Nanobody substitutions against programmed cell death protein 5

The target is programmed cell death protein 5 from an unclassified Amoebophrya, possibly just one domain of it: MDAREEAHAKQAAQMQHSQEQQMEAMKAQREQQEARENQKKMIIRQLLEPEALERLSRIGLVKKEKQDAIEEAIIRKVQAGALSTKMDDNTLVKMIDELDASSANSRNVKIQRKRQDSDDDLDLDD

The starting design is a nanobody: QVQLQESGGGLVQAGGSLRLSCAASGRDSFLLQMGWFRQAPGKEREFVTAIQMISGKTNYADSVKGRFTISRDNAKNTAYLQMNSLKPEDTAVYYCAGYNGLRNIRDVDDLYWGQGTQVTVSS

The two are predicted to dock like this:
């Protein structure tokens, strides 16, 4: 066995070890992110009354992105000190309506498939 | 099932400082508030301080304002109590407390408790 083959084998082993360390770091970061998401879910469960939590869960079954936005809004409200008791269903519905209204009014951007009371054949000129 | 692990007590001269730590652990156990109560010999347990873990908002008993500072590290699920300018009157067993609610921690009776740590301030 010559010295070059041994050096090559050591370099290959070092490369594989580095790749394993990189894979372990990515796994650890993914596990940390999952733990943060689980903690966020536990926080949300602690902040909502049962009926509100059920509504939020139903929303998440249909549109996870909307559930996430609502959760972030709840956390911001707690961080600002604006929530002194657990959120009941009426308060959640009001917050959702405000979020929906804000989204619809953002920059007056028209959504292509918007439902309005005006008919397309009414020839509404700009 | 929240468990509170306390550390940092001991004996110190009047005017000195100590730092207490309290780490919350257990499955599915995020606490919305953490804080400390204390109990001197022959006295009832009394509120010292608390912090809202999400907002960082703090509350202090009048007897410790300006001398004690509570802080938190959410990554470690831990609260810290820095006690400065200690007085013999601060001698007590200090109990970490946790509360999974938004009401004032002083007004509720469903707290999680640590084992307590002795703080002794000699004159």
């Amino acid at each position: 066995m010559d010295a070059r083959e041994e050096a090559h084998a050591k370099q290959a082993a070092q490369m594989q070890h580095s790749q394993e360390q990189q894979m372990e770091a990515m796994k650890a970061q993914r596990e940390q992110q999952e733990a943060r998401e689980n903690q966020k879910k536990m926080i949300i469960r602690q902040l909502l009354e049962p009926e509100a939590l059920e509504r939020l869960s139903r929303i998440g079954l249909v549109k996870k992105e909307k559930q996430d936005a609502i959760e972030e809004a709840i956390i911001r409200k707690v961080q600002a000190g604006a929530l002194s008791t657990k959120m009941d269903d009426n308060t959640l519905v009001k917050m959702i309506d405000e979020l929906d209204a804000s989204s619809a009014n953002s920059r007056n951007v028209k959504i292509q498939r918007k439902r309005q009371d005006s008919d397309d054949d009414l020839d509404l000129d700009d | 099932q929240v468990q509170l692990q306390e550390s940092g007590g001991g004996l110190v001269q009047a005017g000195g400082s100590l730092r207490l730590s309290c780490a919350a652990s257990g499955r599915d156990s995020f606490l919305l508030q953490m804080g400390w109560f204390r109990q001197a010999p022959g006295k009832e347990r009394e509120f010292v301080t608390a912090i809202q873990m999400i907002s960082g908002k703090t509350n202090y008993a009048d007897s410790v304002k300006g001398r004690f500072t509570i802080s938190r590290d959410n990554a470690k699920n831990t609260a810290y109590l820095q006690m400065n300018s200690l007085k013999p009157e601060d001698t007590a067993v200090y109990y970490c407390a946790g509360y999974n609610g938004l009401r004032n921690i002083r007004d509720v009776d469903d707290l999680y408790w640590g084992q307590g740590t002795q703080v002794t301030v000699s004159s």

All structures and binding effects here are computed, not measured. Numbering runs sequentially along each chain rather than following an antibody scheme.

The nanobody sits against helical target residues and a neighboring loop. Its CDR1 meets target Ile43, Gln46 and Leu47, while CDR2 meets Ile43, Val78 and Gln79. CDR3 spans Gln46, Leu47 and the loop from Leu83 to Thr85. Substitutions are always in the binder, and each mutant is built on the running best.

Mutant 1. Phe30 in CDR1 rests on target Ile43, and Leu102 in CDR3 on Leu47 and the loop. Does changing Phe30 to Trp and Leu102 to Tyr improve binding? Prediction: No, it makes binding worse. No reliable pose emerges. The larger rings may crowd the interface, but neither can be singled out.

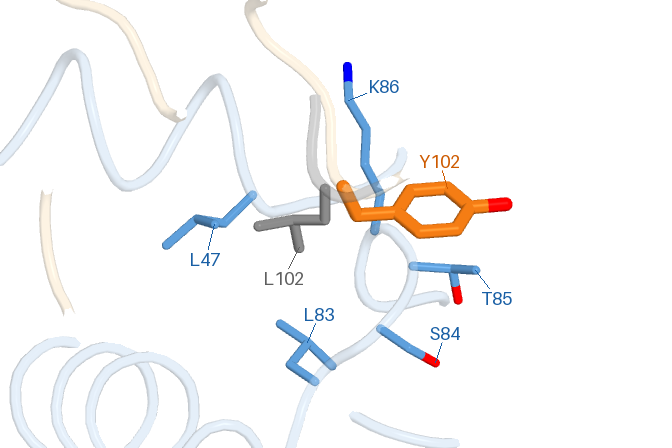
Leu102 to Tyr, overlaid on the earlier pose near target Leu47 and Leu83 to Lys86, with the old side chain gray, the new orange and target residues blue. Dashes in these pictures mark polar contacts in a single prediction; the text counts only contacts that most of the models share.

Mutant 2. After Phe30 to Tyr alone, adding a hydroxyl to the ring on target Ile43, does the binder bind more or less avidly? Prediction: Less avidly, it seems. The pose is uncertain, leaving no contacts to explain why.

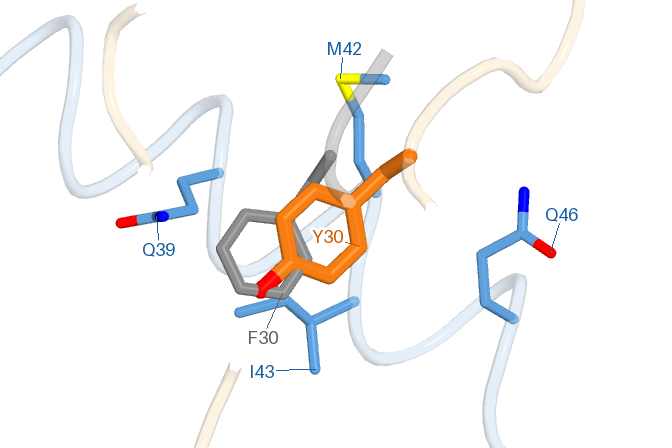
Phe30 to Tyr beside target Gln39, Met42, Ile43 and Gln46.

Mutant 3. Leu32 in CDR1 lies against target Gln46 and Leu47. How does the Leu32 to Ser mutant bind compared with the running best? Prediction: More weakly, with no dependable pose. Small, polar serine probably leaves the hydrophobic Leu47 poorly covered.

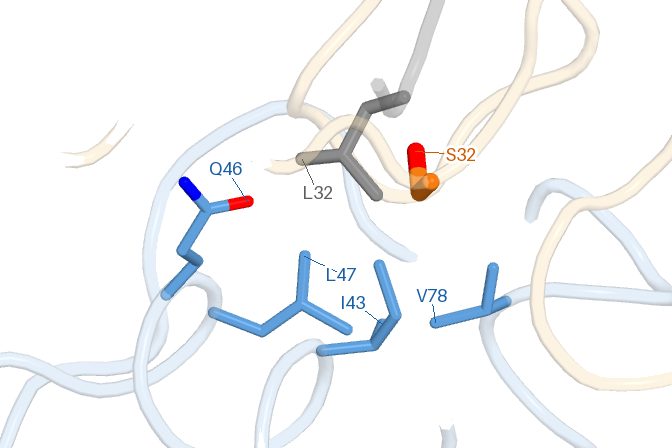
Leu32 to Ser beside target Ile43, Gln46, Leu47 and Val78.

Mutant 4. Arg103 in CDR3 only grazes target Ser84. Is the Arg103 to Glu mutant a tighter or a looser binder? Prediction: Tighter, and it becomes the running best. Glu103 forms a backbone-to-backbone hydrogen bond with Ser84 and rests on Thr85. Since that bond uses no side-chain atoms, glutamate may help by letting CDR3 settle against the loop.

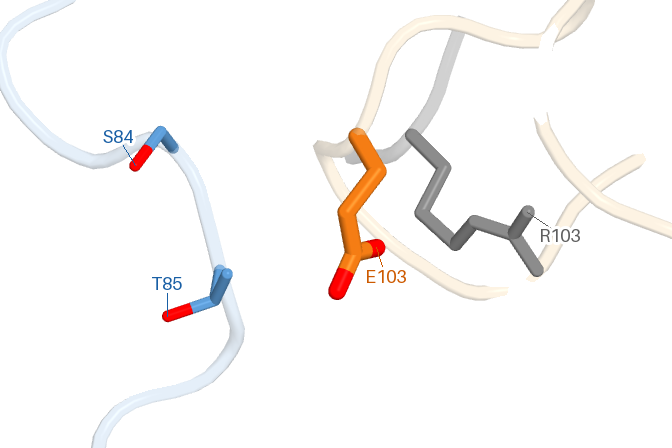
Arg103 to Glu beside target Ser84 and Thr85.

Mutant 5. Leu102 now touches target Leu83, Ser84 and Thr85. Does Leu102 to Met improve binding? Prediction: No, binding worsens. Methionine keeps those contacts and reaches Leu47, but binder Glu103 loses its hydrogen bond and its hold on Thr85. The longer, unbranched chain may unseat its neighbor.

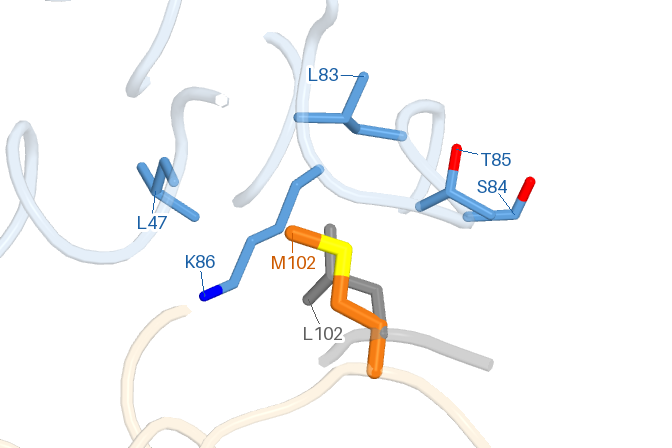
Leu102 to Met beside target Leu47 and Leu83 to Lys86.

Mutant 6. Leu32 touches target Gln46 and Leu47, and Asn100 in CDR3 hydrogen-bonds to Gln46. After Leu32 to Met and Asn100 to Glu, is binding more or less avid? Prediction: More avid, it seems, and both are kept. Met32 covers Ile43 and Leu47, while Glu100 bonds to Gln46 through its backbone. New hydrogen bonds join binder Phe30 to Gln46 and binder Lys57 to Gly81, although binder Asp28 loses a salt bridge with Arg45. The interface appears to resettle, and neither substitution can claim sole credit.

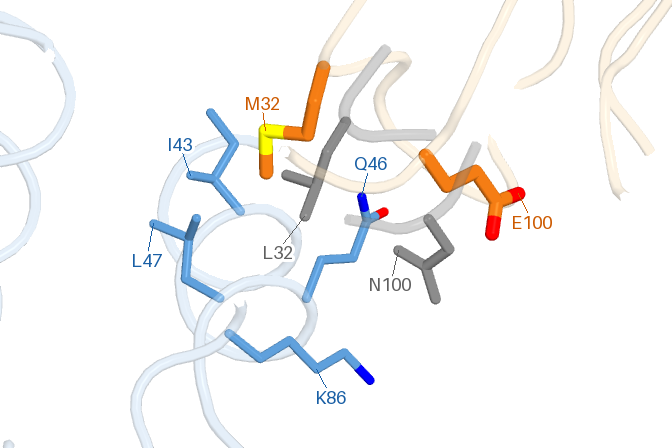
Leu32 to Met and Asn100 to Glu near target Ile43, Gln46, Leu47 and Lys86.

Mutant 7. Ser29 in CDR1 skims target Met42 and Gln46, while Phe30 lies on Gln39 and Ile43, its backbone bonded to Gln46. How does the mutant with Ser29 to Lys and Phe30 to Tyr compare with the running best? Prediction: It binds more tightly and takes over as the running best. Lys29 remains peripheral, and Tyr30 adds Met42 to the ring's contacts. Tyrosine fared worse in mutant 2, so any benefit from it presumably depends on Lys29 or the intervening substitutions.

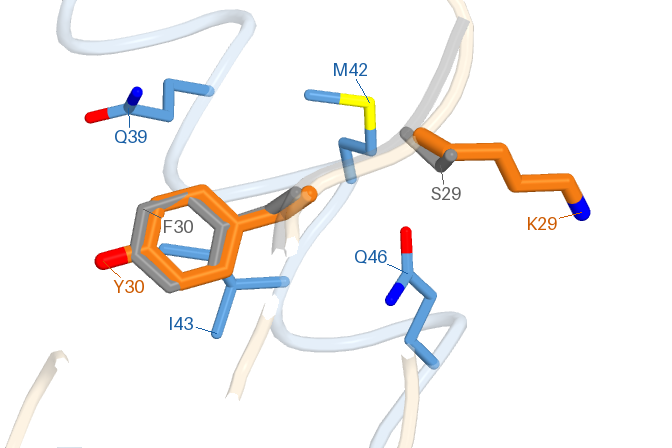
Ser29 to Lys and Phe30 to Tyr near target Gln39, Met42, Ile43 and Gln46.

Mutant 8. Asp28 in CDR1 brushes target Met42 and Gln46, and Ser55 in CDR2 sits against Gln79. Do Asp28 to His and Ser55 to Phe give a tighter or a looser binder? Prediction: Much looser, with no trustworthy pose. Phenylalanine may not fit where serine does, though histidine could also contribute.

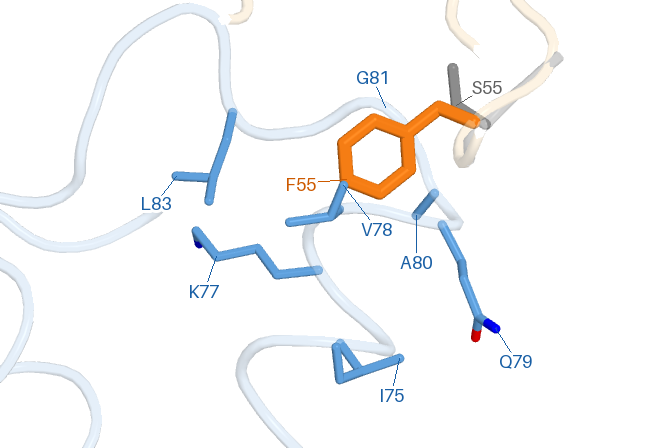
Ser55 to Phe, overlaid on the earlier pose near target Val78, Gln79 and Gly81.

Mutant 9. Does Ser55 to Lys, again at the contact with target Gln79, improve binding? Prediction: No, it makes binding far worse. Lys55 moves to Gly81, which binder Lys57 no longer touches, and binder Glu103 leaves Thr85. A new hydrogen bond from binder Asn74 to Gln39 does not compensate. The long side chain probably displaces Lys57.

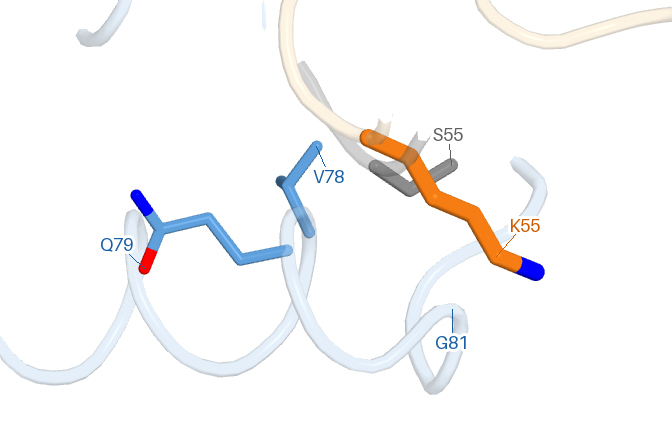
Ser55 to Lys beside target Val78, Gln79 and Gly81.

Mutant 10. Lys29 lightly touches target Met42 and Gln46, while Leu102 nestles against Leu47 and the loop. After Lys29 to Tyr and Leu102 to Trp, is binding more or less avid? Prediction: Far less avid, it seems, and the pose is unresolved. As in mutant 1, a ring at 102 may be too bulky, but neither mutant isolates it.

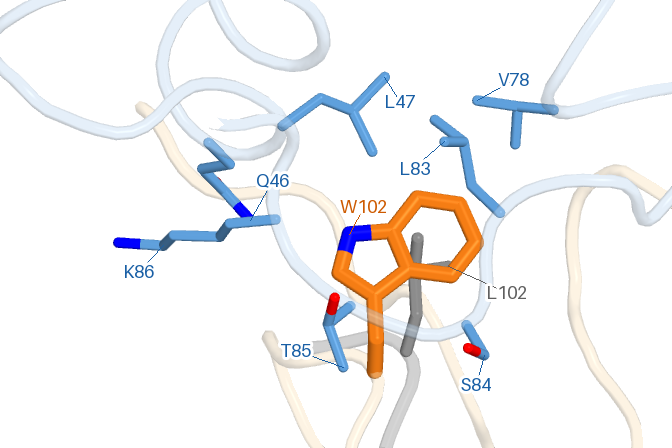
Leu102 to Trp, overlaid on the earlier pose near target Leu47 and Leu83 to Lys86.

Mutant 11. Ile54 in CDR2 contacts target Ile43, Val78 and Gln79. How does the Ile54 to Leu mutant compare with the running best? Prediction: It binds about as well, and Ile54 stays. Leucine gives up Gln79 but keeps Ile43 and Val78, suggesting that a similarly sized aliphatic chain serves this hydrophobic patch equally well.

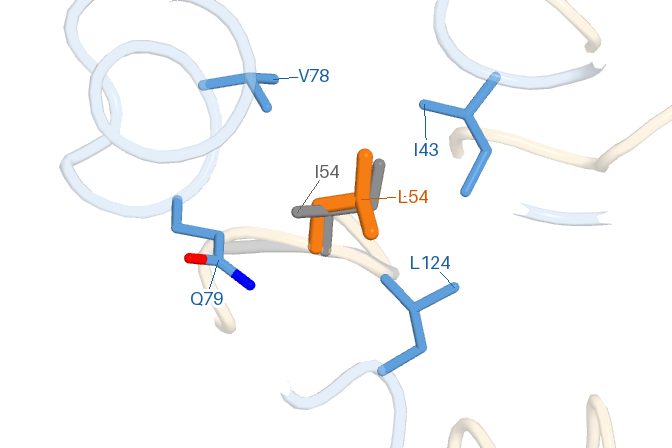
Ile54 to Leu beside target Ile43, Val78 and Gln79.

Mutant 12. Met32 covers target Ile43 and Leu47, and Glu103 holds Ser84 and Thr85. Do Met32 to Leu and Glu103 to Asn give a tighter or a looser binder? Prediction: Looser. Both new residues make only glancing contact, and the backbone bond to Ser84 disappears. Shorter side chains may loosen both sites, in unknown shares.

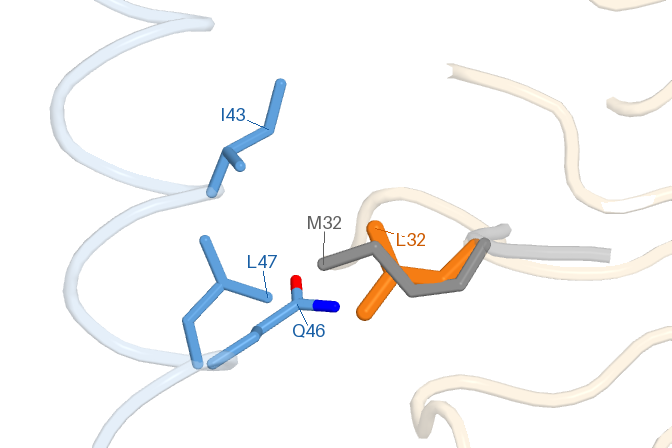
Met32 to Leu beside target Ile43, Gln46 and Leu47.

Mutant 13. Tyr30 lies across target Gln39, Met42 and Ile43 and bonds to Gln46, while Ser55 meets Gln79. Does changing Tyr30 to Met and Ser55 to Thr improve binding? Prediction: No, binding is far worse, and no convincing pose is found. Losing the flat ring, crowding position 55, or both could be responsible.

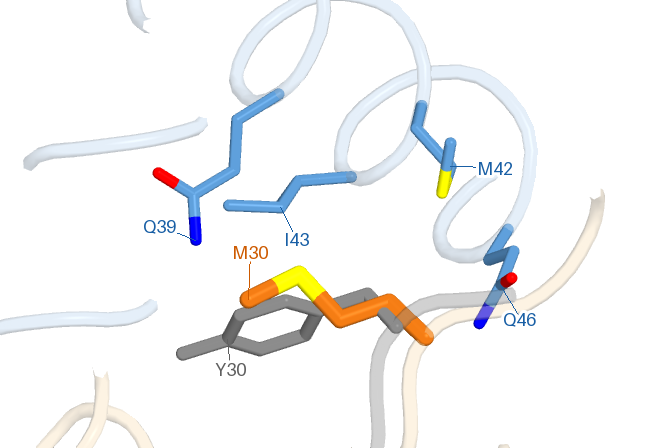
Tyr30 to Met beside target Gln39, Met42, Ile43 and Gln46.

Mutant 14. After Leu102 to Gln, at the contact with target Leu47 and the loop, is binding more or less avid? Prediction: Less avid, it seems. Glutamine hydrogen-bonds to the Leu83 backbone but loses Thr85, and binder Lys57 releases Gly81. An amide probably matches the surrounding leucines less well than leucine itself.

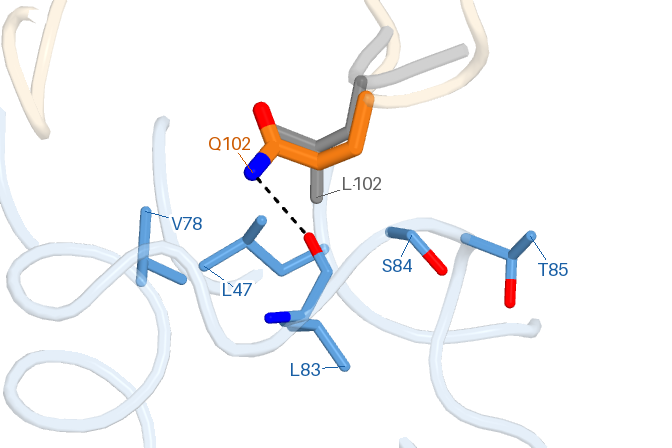
Leu102 to Gln beside target Leu47, Val78 and Leu83 to Thr85.

Mutant 15. Ile54 sits against target Ile43, Val78 and Gln79. How does the Ile54 to Phe mutant compare with the running best? Prediction: It binds much more weakly. The ring keeps those contacts and adds Ile75, while binder Tyr30 loses Gln39. The contacts hardly explain so large a drop, though the extra bulk may strain the fit.

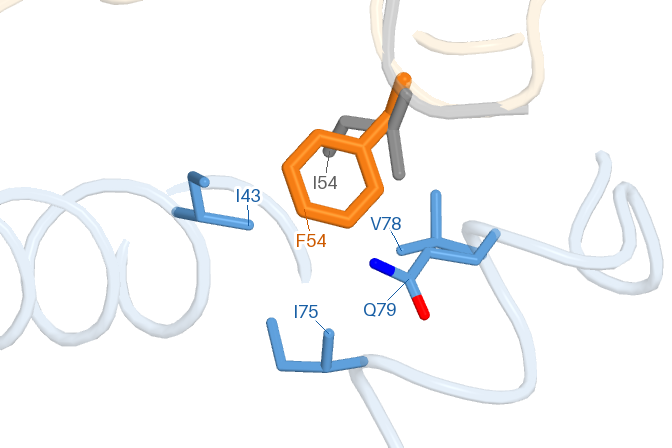
Ile54 to Phe beside target Ile43, Ile75, Val78 and Gln79.

Mutant 16. Ile54 touches target Ile43, Val78 and Gln79, and Leu102 touches Leu47 and the loop. Do Ile54 to Pro and Leu102 to Pro give a tighter or a looser binder? Prediction: Looser. Pro102 keeps leucine's partners, but Pro54 and binder Met32 both lose Ile43, and binder Lys57 loses its bond to Gly81. Either proline could distort its CDR by restricting the backbone.

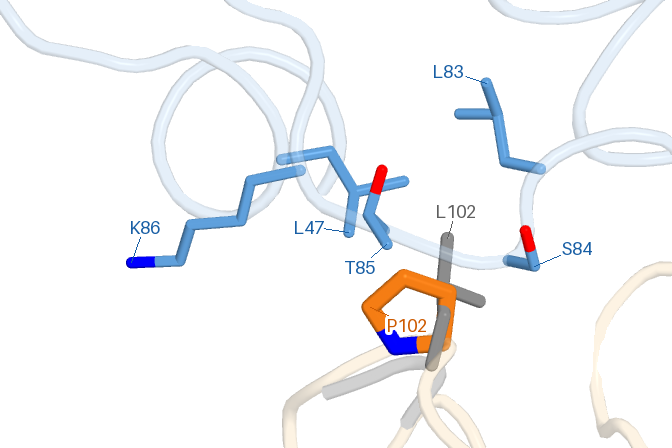
Leu102 to Pro beside target Leu47 and Leu83 to Lys86.

The overall best is mutant 7, carrying Ser29 to Lys, Phe30 to Tyr, Leu32 to Met, Asn100 to Glu and Arg103 to Glu. It is predicted to bind far better than the start, with moderate confidence in its interface.

Its sequence is: QVQLQESGGGLVQAGGSLRLSCAASGRDKYLMQMGWFRQAPGKEREFVTAIQMISGKTNYADSVKGRFTISRDNAKNTAYLQMNSLKPEDTAVYYCAGYEGLENIRDVDDLYWGQGTQVTVSS

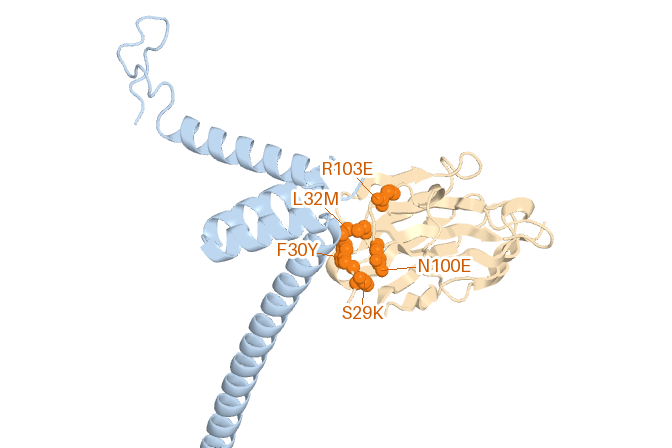
The final complex, target pale blue and binder pale orange, with side chains that differ from the start as orange spheres.

For this target, the predictions favor hydrophobic cover of Ile43, Leu47, Val78 and Leu83. That means an aromatic ring at binder position 30 (tyrosine in the final context), methionine at 32 (favored together with Glu100), isoleucine or leucine at 54, and leucine at 102. Hydrogen bonds frame this patch: the backbones of binder residues 30 and 100 engage target Gln46, Lys57 reaches the Gly81 backbone, and Glu103 pairs backbones with Ser84. Position 55 appears to need its small serine.

The predictions argue against serine at 32, phenylalanine at 54, larger residues at 55 and every replacement tried at 102, though several of these were seen only in pairs. An added contact is no assurance of better predicted binding when it costs the hydrogen bonds to the target's loop.